# Mutations in an antibody Fv directed at an S1 motif domain

The target is the S1 motif domain of polyribonucleotide nucleotidyltransferase from Elusimicrobium minutum.

Target sequence: NKIYKGKVVSIQPFGAFVELIPGKDGLLHISEIDKKRINKVEDVLKMGDIVEVKVVEIDNNGKVRLSRK

The site spans strands, a short helix and adjoining loops, and mixes exposed hydrophobic side chains with charged ones. The binder is an antibody Fv, numbered sequentially along each chain.

Starting sequences: VH: QVQLVQSGAEVKKPGSSVKVSCKASGYTFIYYAIEWVRQAPGQGLEWMGIIYPANDYTDYNQRFKGRVTITADESTSTAYMELSSLRSEDTAVYYCARGDGFREPGLDLWGQGTLVTVSS VL: DIVMTQTPLSLSVTPGQPASISCRSSQSLVNSRGHQYLHWYLQKPGQSPQLLIYEASLRFSGVPDRFSGSGSGTDFTLKISRVEAEDVGVYYCMQSVQPPHTFGQGTKLEIK

Here is the predicted structure of the unmutated complex.
Amino acid sequence: NKIYKGKVVSIQPFGAFVELIPGKDGLLHISEIDKKRINKVEDVLKMGDIVEVKVVEIDNNGKVRLSRK
Amino acid sequence: QVQLVQSGAEVKKPGSSVKVSCKASGYTFIYYAIEWVRQAPGQGLEWMGIIYPANDYTDYNQRFKGRVTITADESTSTAYMELSSLRSEDTAVYYCARGDGFREPGLDLWGQGTLVTVSS
Amino acid sequence: DIVMTQTPLSLSVTPGQPASISCRSSQSLVNSRGHQYLHWYLQKPGQSPQLLIYEASLRFSGVPDRFSGSGSGTDFTLKISRVEAEDVGVYYCMQSVQPPHTFGQGTKLEIK
Repeated sequence: NKIYKGKVVSIQPFGAFVELIPGKDGLLHISEIDKKRINKVEDVLKMGDIVEVKVVEIDNNGKVRLSRK
Repeated sequence: QVQLVQSGAEVKKPGSSVKVSCKASGYTFIYYAIEWVRQAPGQGLEWMGIIYPANDYTDYNQRFKGRVTITADESTSTAYMELSSLRSEDTAVYYCARGDGFREPGLDLWGQGTLVTVSS
Repeated sequence: DIVMTQTPLSLSVTPGQPASISCRSSQSLVNSRGHQYLHWYLQKPGQSPQLLIYEASLRFSGVPDRFSGSGSGTDFTLKISRVEAEDVGVYYCMQSVQPPHTFGQGTKLEIK
């Protein structure tokens, strides 16, 4: 349950990619941004934002899933 | 137990509509996209569109000229594809597939397919 | 639309011999972050397609290591080092870099 500061480096319809260290990012899925339903990622996040996230899962392929809830 | 189960085969007349369901189980439905792909008899694969159930964002292949509507119901973990103004050329097997919204939609889980036959 | 061109469209292979399938795209499939949005599928007779290779070169879970993918940009290759009877079917490449997602025409692999 470590909290990381990361930088938003990509905005997609399904979420934002957040860079945790140079060259390593994770997906902050739209369902994990807020307890309330979010209609568009860009309504709450912008390119370059610094966000506090936790790592929820790292899958077998090294994909990192993040949460801000 | 991770699966996509589609509704059964349908026979339709030209000019009518069909709505195919795709029920997901064994995984968290809103974390993934659902994409729809069809295959006419003896032909290749044709992408129809995508939905992200978490926010109902959709994108469609413009070759269908607004005849396709894709929806999702989070409460039942089910996606739907409706194709209207059916023509004989729409006879095909329709697949739903799970896309990974992380970096690429690599379609790693496919439904069994639904044959839709359009004939007079 | 990004056009995906597969060659050959049909391939007949003696069991135990290698096979190679080419996929060429009309535009680069590399996104701004360096990931290659190219995937390979196998559709065995009477079955739904199944994922073999994603991001050009990564084997999906459970796929035998005789399957390998390579290439970058616009030119991609799927190789089977030793073809087995269970490899029969139609192979498709697909791009997902931008909608509409598009497939190659398919390559039918048969055992000679």

All structures and outcomes here are computed predictions, not measurements. Each trial alters the template, meaning the best design so far, and mutations carry forward only where stated.

## Heavy-chain CDR-H2 and CDR-H3

Trial 1 changes Y to I at heavy-chain position 57, where the CDR-H2 tyrosine rests against target P13. Computed against the template, the mutation is negative for binding. The variant cannot be placed reliably on the target. A flat aromatic ring may suit the proline better than a branched side chain does.

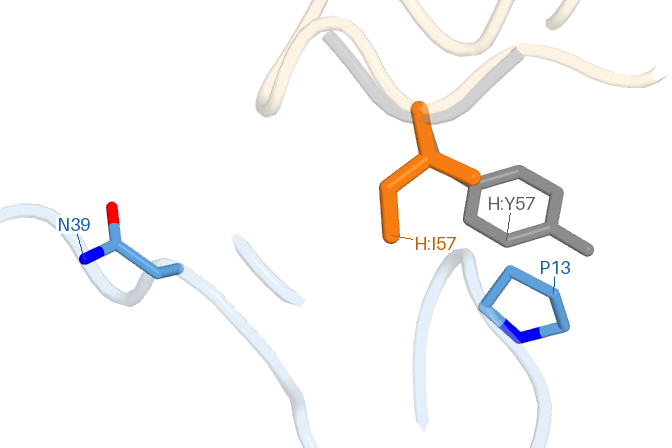
Y (gray) to I (orange) at heavy-chain position 57, with target P13 and N39 in blue. Throughout, dashed lines are the polar contacts of just the one model drawn; some don't hold up in repeat predictions, and the text doesn't count them.

Trial 2 changes G to E at heavy-chain position 101 in CDR-H3, where glycine only grazes target F14, F17 and L27. Next to the template, this variant is predicted to bind better, and it becomes the template. E101 lies against target F14, and heavy-chain R103 gains a backbone hydrogen bond to target K63. The benefit plausibly comes from filling space beside F14, since the glutamate forms no salt bridge.

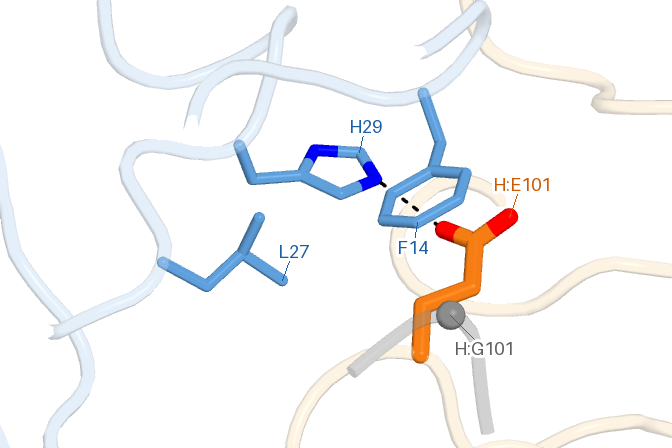
G to E at heavy-chain position 101, with target F14, L27 and H29.

Trial 3 changes E to G at heavy-chain position 101 and R to E at position 103. E101 touches target F14, while R103 touches target D59 and bonds to K63. The predicted effect on binding is detrimental. G101 has no stable contact, and E103 keeps the backbone bond while meeting target F17. Undoing the previous gain may be enough to explain the decline.

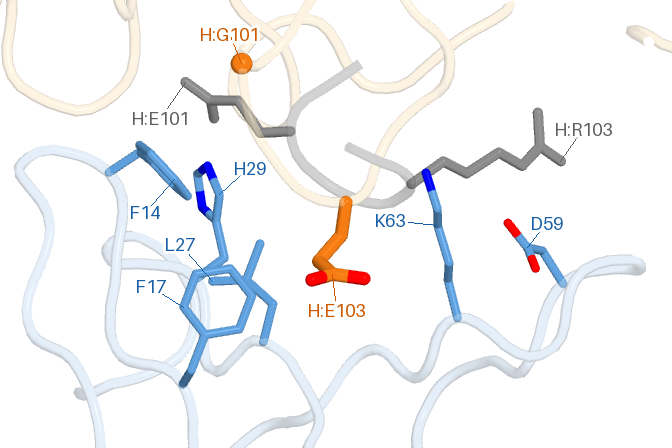
E to G at heavy-chain position 101 and R to E at 103, with target F14, F17, D59 and K63.

Trial 4 changes A to D at heavy-chain position 54 in CDR-H2, whose backbone hydrogen-bonds to target R37. Following this mutation, the target is expected to be bound far worse than by the template. No dependable complex emerges. Although aspartate could pair with arginine, this position may lack room for a larger, charged group.

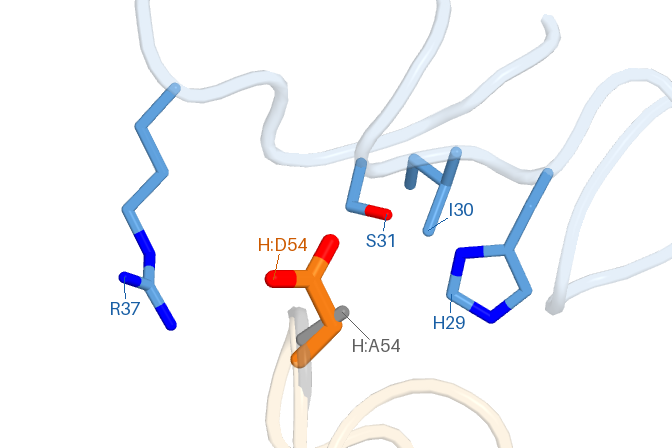
A to D at heavy-chain position 54, with target H29, I30, S31 and R37.

Trial 5 changes N to D at heavy-chain position 55. This CDR-H2 asparagine hydrogen-bonds to the backbone of target P13 and N39 and nestles against target I30 and N39. The computed result is strongly negative for binding relative to the template, and the binding geometry is uncertain. Aspartate has a similar shape but lacks the amide hydrogen-bond donor, which probably matters here.

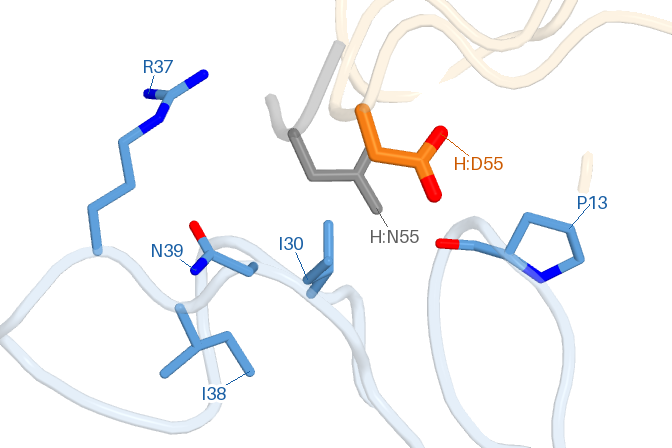
N to D at heavy-chain position 55, with target P13, I30 and N39.

## Across the heavy-chain loops

Trial 6 changes I to L at heavy-chain position 30 in CDR-H1 and Y to R at position 57. The isoleucine backbone bonds to target H29, and the tyrosine touches target P13. The variant is modelled to bind worse than the template. Both contacts persist, with additions from heavy-chain L30 to target S31 and heavy-chain Y31 to target H29 and E32. However, heavy-chain N55 loses its bond to target P13, which may outweigh them. Neither mutation is isolated.

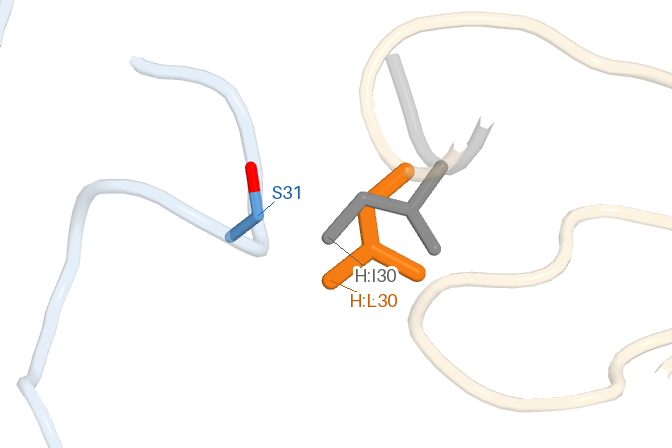
I to L at heavy-chain position 30, with target S31.

Trial 7 changes N to L at heavy-chain position 55, replacing the amide that bonds to target P13 and N39. The predicted effect on binding is strongly detrimental. No reliable placement results. Leucine's side chain cannot hydrogen-bond, so the outcome suggests that hydrophobic contact is no substitute for those bonds.

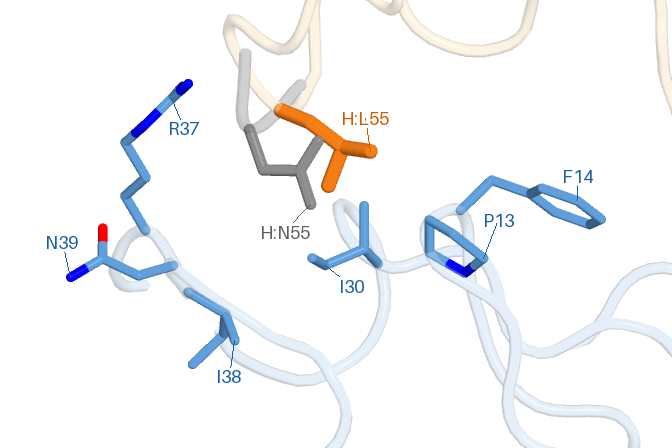
N to L at heavy-chain position 55, with target P13, I30 and N39.

Trial 8 changes E to N at heavy-chain position 101, beside target F14, and E to W at position 104, which has no consistent partner. Afterward, the target is expected to be bound about as well as by the template, which stays. N101 still touches target F14, and W104 reaches target F17. Position 101 may not need a charge, although opposing effects could be cancelling.

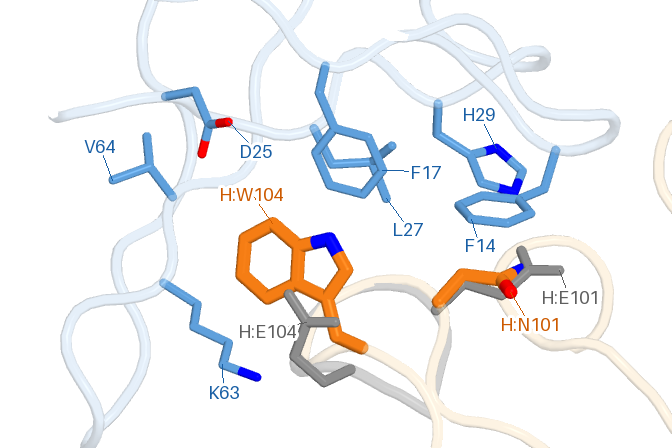
E to N at heavy-chain position 101 and E to W at 104, with target F14, F17 and K63.

## The light chain and the base of CDR-H3

Trial 9 changes R to P at light-chain position 33 in CDR-L1, where arginine lies against target F17 and forms a salt bridge with target D25. Computed against the template, this is negative for binding. Proline holds neither contact, and the backbone bonds from heavy-chain A54 and R103 to the target also disappear. Lost reach and charge are likely causes, perhaps with an altered loop shape.

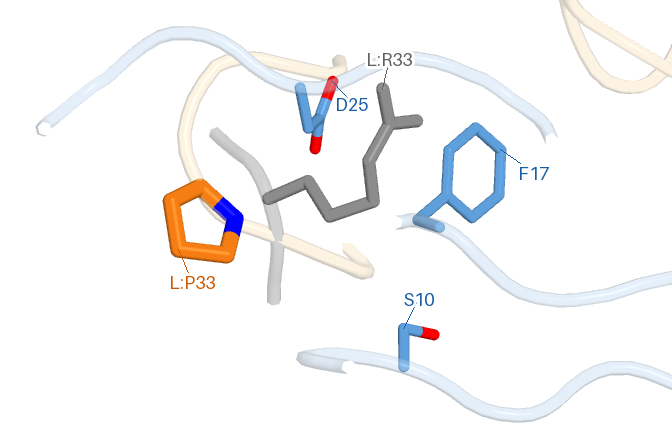
R to P at light-chain position 33, with target S10, F17 and D25.

Trial 10 changes L to I at heavy-chain position 107 in CDR-H3 and L to V at light-chain position 29 in CDR-L1. Neither leucine consistently touches the target. The variant is predicted to bind better than the template, and both mutations carry forward. The new residues also lack stable contacts, leaving the gain unexplained and attributable only to the pair.

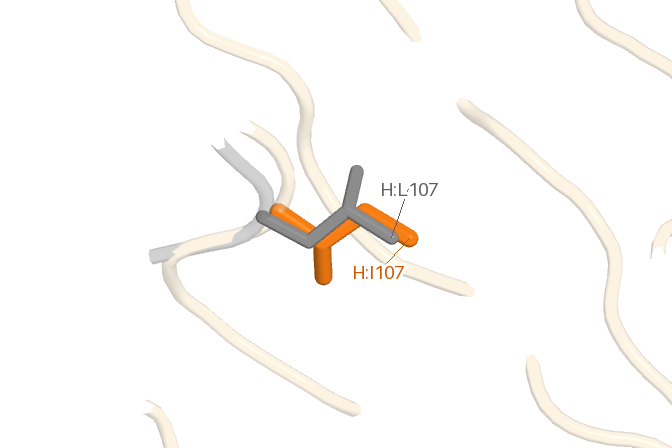
L to I at heavy-chain position 107, with no target residue close enough to draw.

Trial 11 changes Y to R at light-chain position 54, a framework residue that hydrogen-bonds to target N61. The modelled effect on binding is severely detrimental. R54 sits near the likewise positive target K63, and heavy-chain E104 loses a salt bridge that it makes with K63 in the current template. Contacts from heavy-chain A54 to target R37 and heavy-chain F102 to target E57 also go. Repulsion probably compounds the loss of the N61 bond.

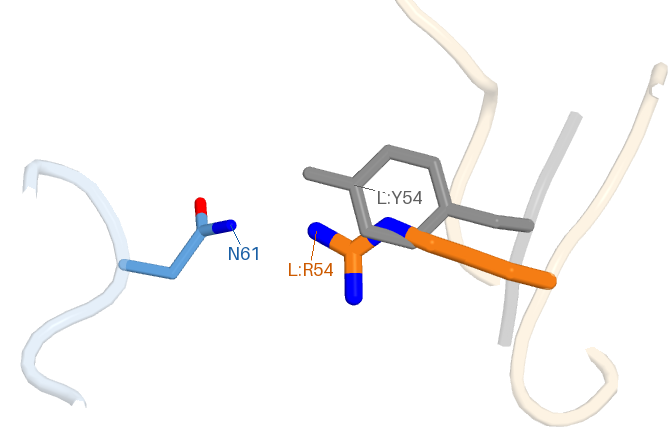
Y to R at light-chain position 54, with target N61.

Trial 12 changes H to D at light-chain position 35 in CDR-L1, where histidine just brushes target K63. With this mutation, the target is expected to be bound far worse than by the template. D35 finds no lasting partner, while heavy-chain F102 loses target E57 and heavy-chain E104 loses its bridge to target K63. The histidine may help position CDR-H3.

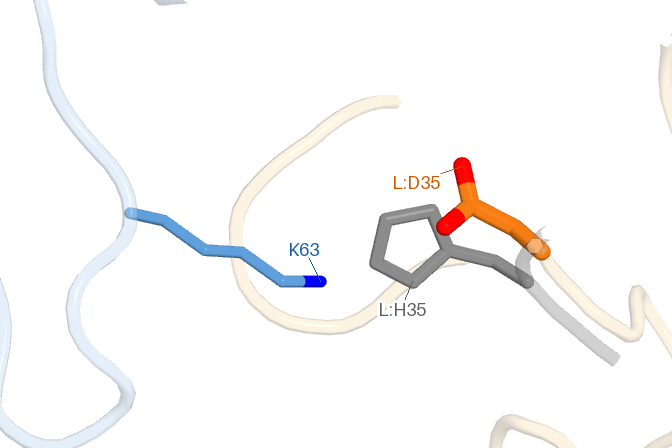
H to D at light-chain position 35, with target K63.

## CDR-H2 and the CDR1 loops

Trial 13 changes Y to V at heavy-chain position 57, the ring against target P13. Compared with the template, the computed result is strongly negative for binding. V57 merely skims target N39, and heavy-chain F102 loses contact with target E57. Valine appears too short to cover P13, and the isoleucine and arginine variants also fit a preference for the ring.

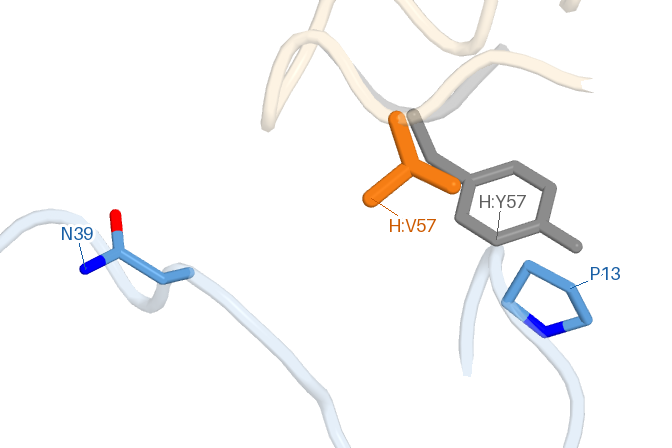
Y to V at heavy-chain position 57, with target P13 and N39.

Trial 14 changes N to E at heavy-chain position 55 and R to N at light-chain position 33. The asparagine bonds to target P13, R37 and N39, and the arginine engages target F17 and D25. This variant is predicted to bind far worse than the template. Its arrangement on the target is unresolved. Earlier single mutations suggest that both positions could contribute.

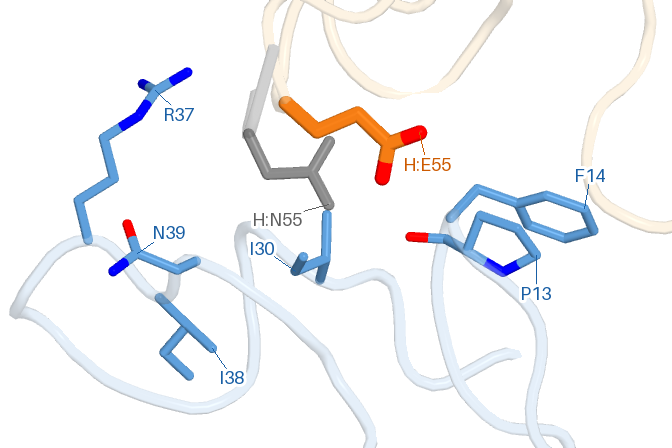
N to E at heavy-chain position 55, with target P13, R37 and N39.

Trial 15 changes Y to D at heavy-chain position 31 in CDR-H1 and D to E at position 56 in CDR-H2. Y31 hydrogen-bonds to target E32, and D56 forms a salt bridge with target R37. The predicted effect on binding is detrimental. D31 pairs with target R65, but the longer E56 retains only marginal contact with R37. The new bridge apparently does not repay the lost interactions.

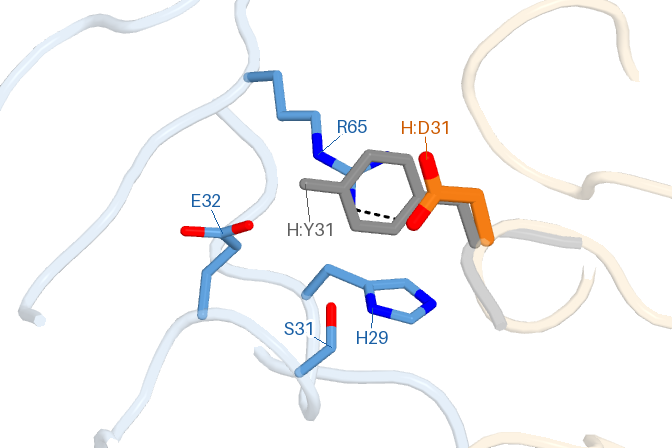
Y to D at heavy-chain position 31, with target E32 and R65.

## CDR-H3 and CDR-L1 along the strands

Trial 16 changes F to E at heavy-chain position 102 and R to Q at position 103. F102 sits among target L27, E57, D59, K63, V64 and R65, while R103 pairs with target E57 near the like-charged R65. Following these mutations, predicted binding is far worse than the template's.

E102 shifts to target F14 and F17, and Q103 disengages. Heavy-chain D100, E101 and E104 gain polar contacts, but light-chain Y54 loses target N61 and light-chain E55 loses its salt bridge to target K63. Removing the aromatic anchor probably rearranges the interface, though the mutations cannot be separated.

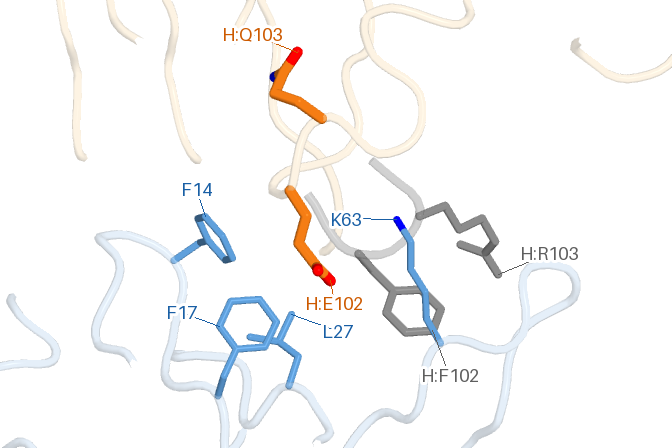
F to E at heavy-chain position 102 and R to Q at 103, with the old binder overlaid on the new pose beside target F14, F17, L27 and K63.

Trial 17 changes P to M at heavy-chain position 105, a CDR-H3 residue without stable target contact. Computed against the template, the mutation is strongly positive for binding and is kept. Methionine has no persistent contact either, so contacts do not explain the gain. Releasing proline's backbone constraint might let the loop settle more favorably.

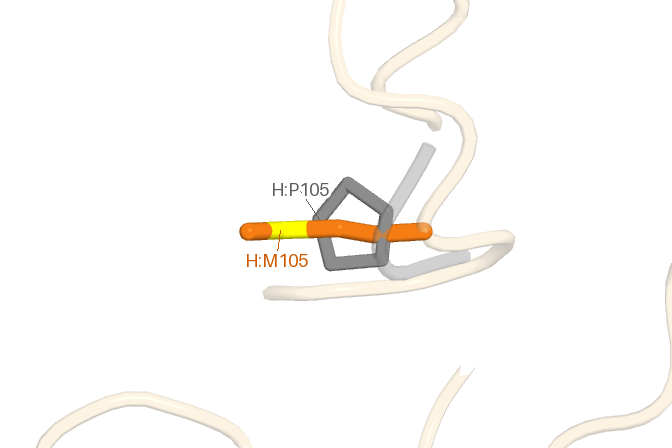
P to M at heavy-chain position 105, with no target residue close enough to draw.

Trial 18 changes R to K at light-chain position 33, where arginine now touches target S10, F17 and D25. Next to the template, the variant is predicted to bind worse. Lysine keeps the F17 contact and D25 salt bridge but loses S10. Charge alone seems insufficient, and arginine's broad guanidinium group may fit this patch better.

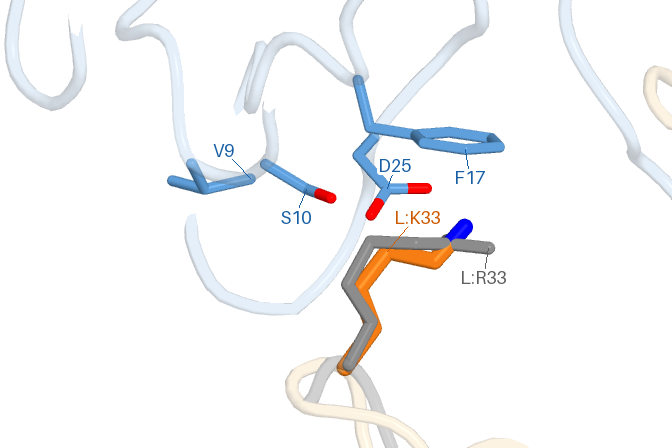
R to K at light-chain position 33, with target S10, F17 and D25.

## The whole interface

The best design comes from trial 17 and is predicted to bind far better than the start, with a confidently modelled interface. It carries heavy-chain G to E at position 101, P to M at 105 and L to I at 107, plus light-chain L to V at position 29.

Final sequences: VH: QVQLVQSGAEVKKPGSSVKVSCKASGYTFIYYAIEWVRQAPGQGLEWMGIIYPANDYTDYNQRFKGRVTITADESTSTAYMELSSLRSEDTAVYYCARGDEFREMGIDLWGQGTLVTVSS VL: DIVMTQTPLSLSVTPGQPASISCRSSQSVVNSRGHQYLHWYLQKPGQSPQLLIYEASLRFSGVPDRFSGSGSGTDFTLKISRVEAEDVGVYYCMQSVQPPHTFGQGTKLEIK

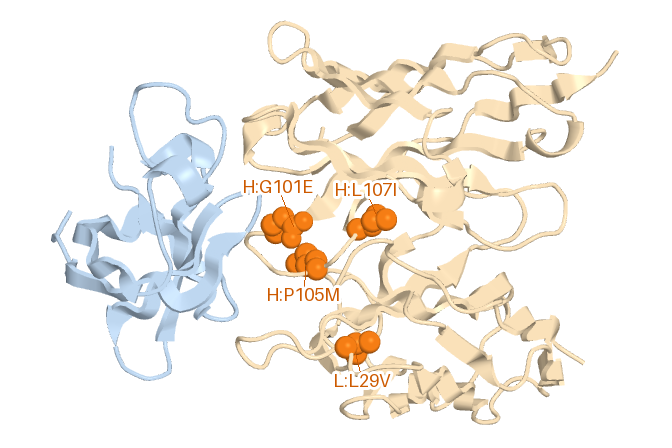
The final complex, with the target in pale blue, the binder in pale orange and side chains that differ from the start as orange spheres.

In CDR-H2, the predictions favor a small heavy-chain A54, the N55 amide against the target backbone, the short acid D56 beside target R37, and aromatic Y57 on target P13. Heavy-chain I30 and Y31 add hydrogen bonds to target H29 and E32. In CDR-H3, they favor a side chain at position 101 that reaches target F14, and aromatic F102 against the strands, with R103 and E104 pairing with target E57 and K63.

On the light chain, they favor R33 at target D25, Y54 bonding to target N61, and retention of H35, with acidic E55 meeting target K63. They disfavor adding acids at heavy-chain positions 54 and 55, replacing the contacting aromatic rings, and placing positive charge at light-chain position 54. Loop positions without direct contact also merit attention, since the largest predicted gain comes from methionine at heavy-chain position 105.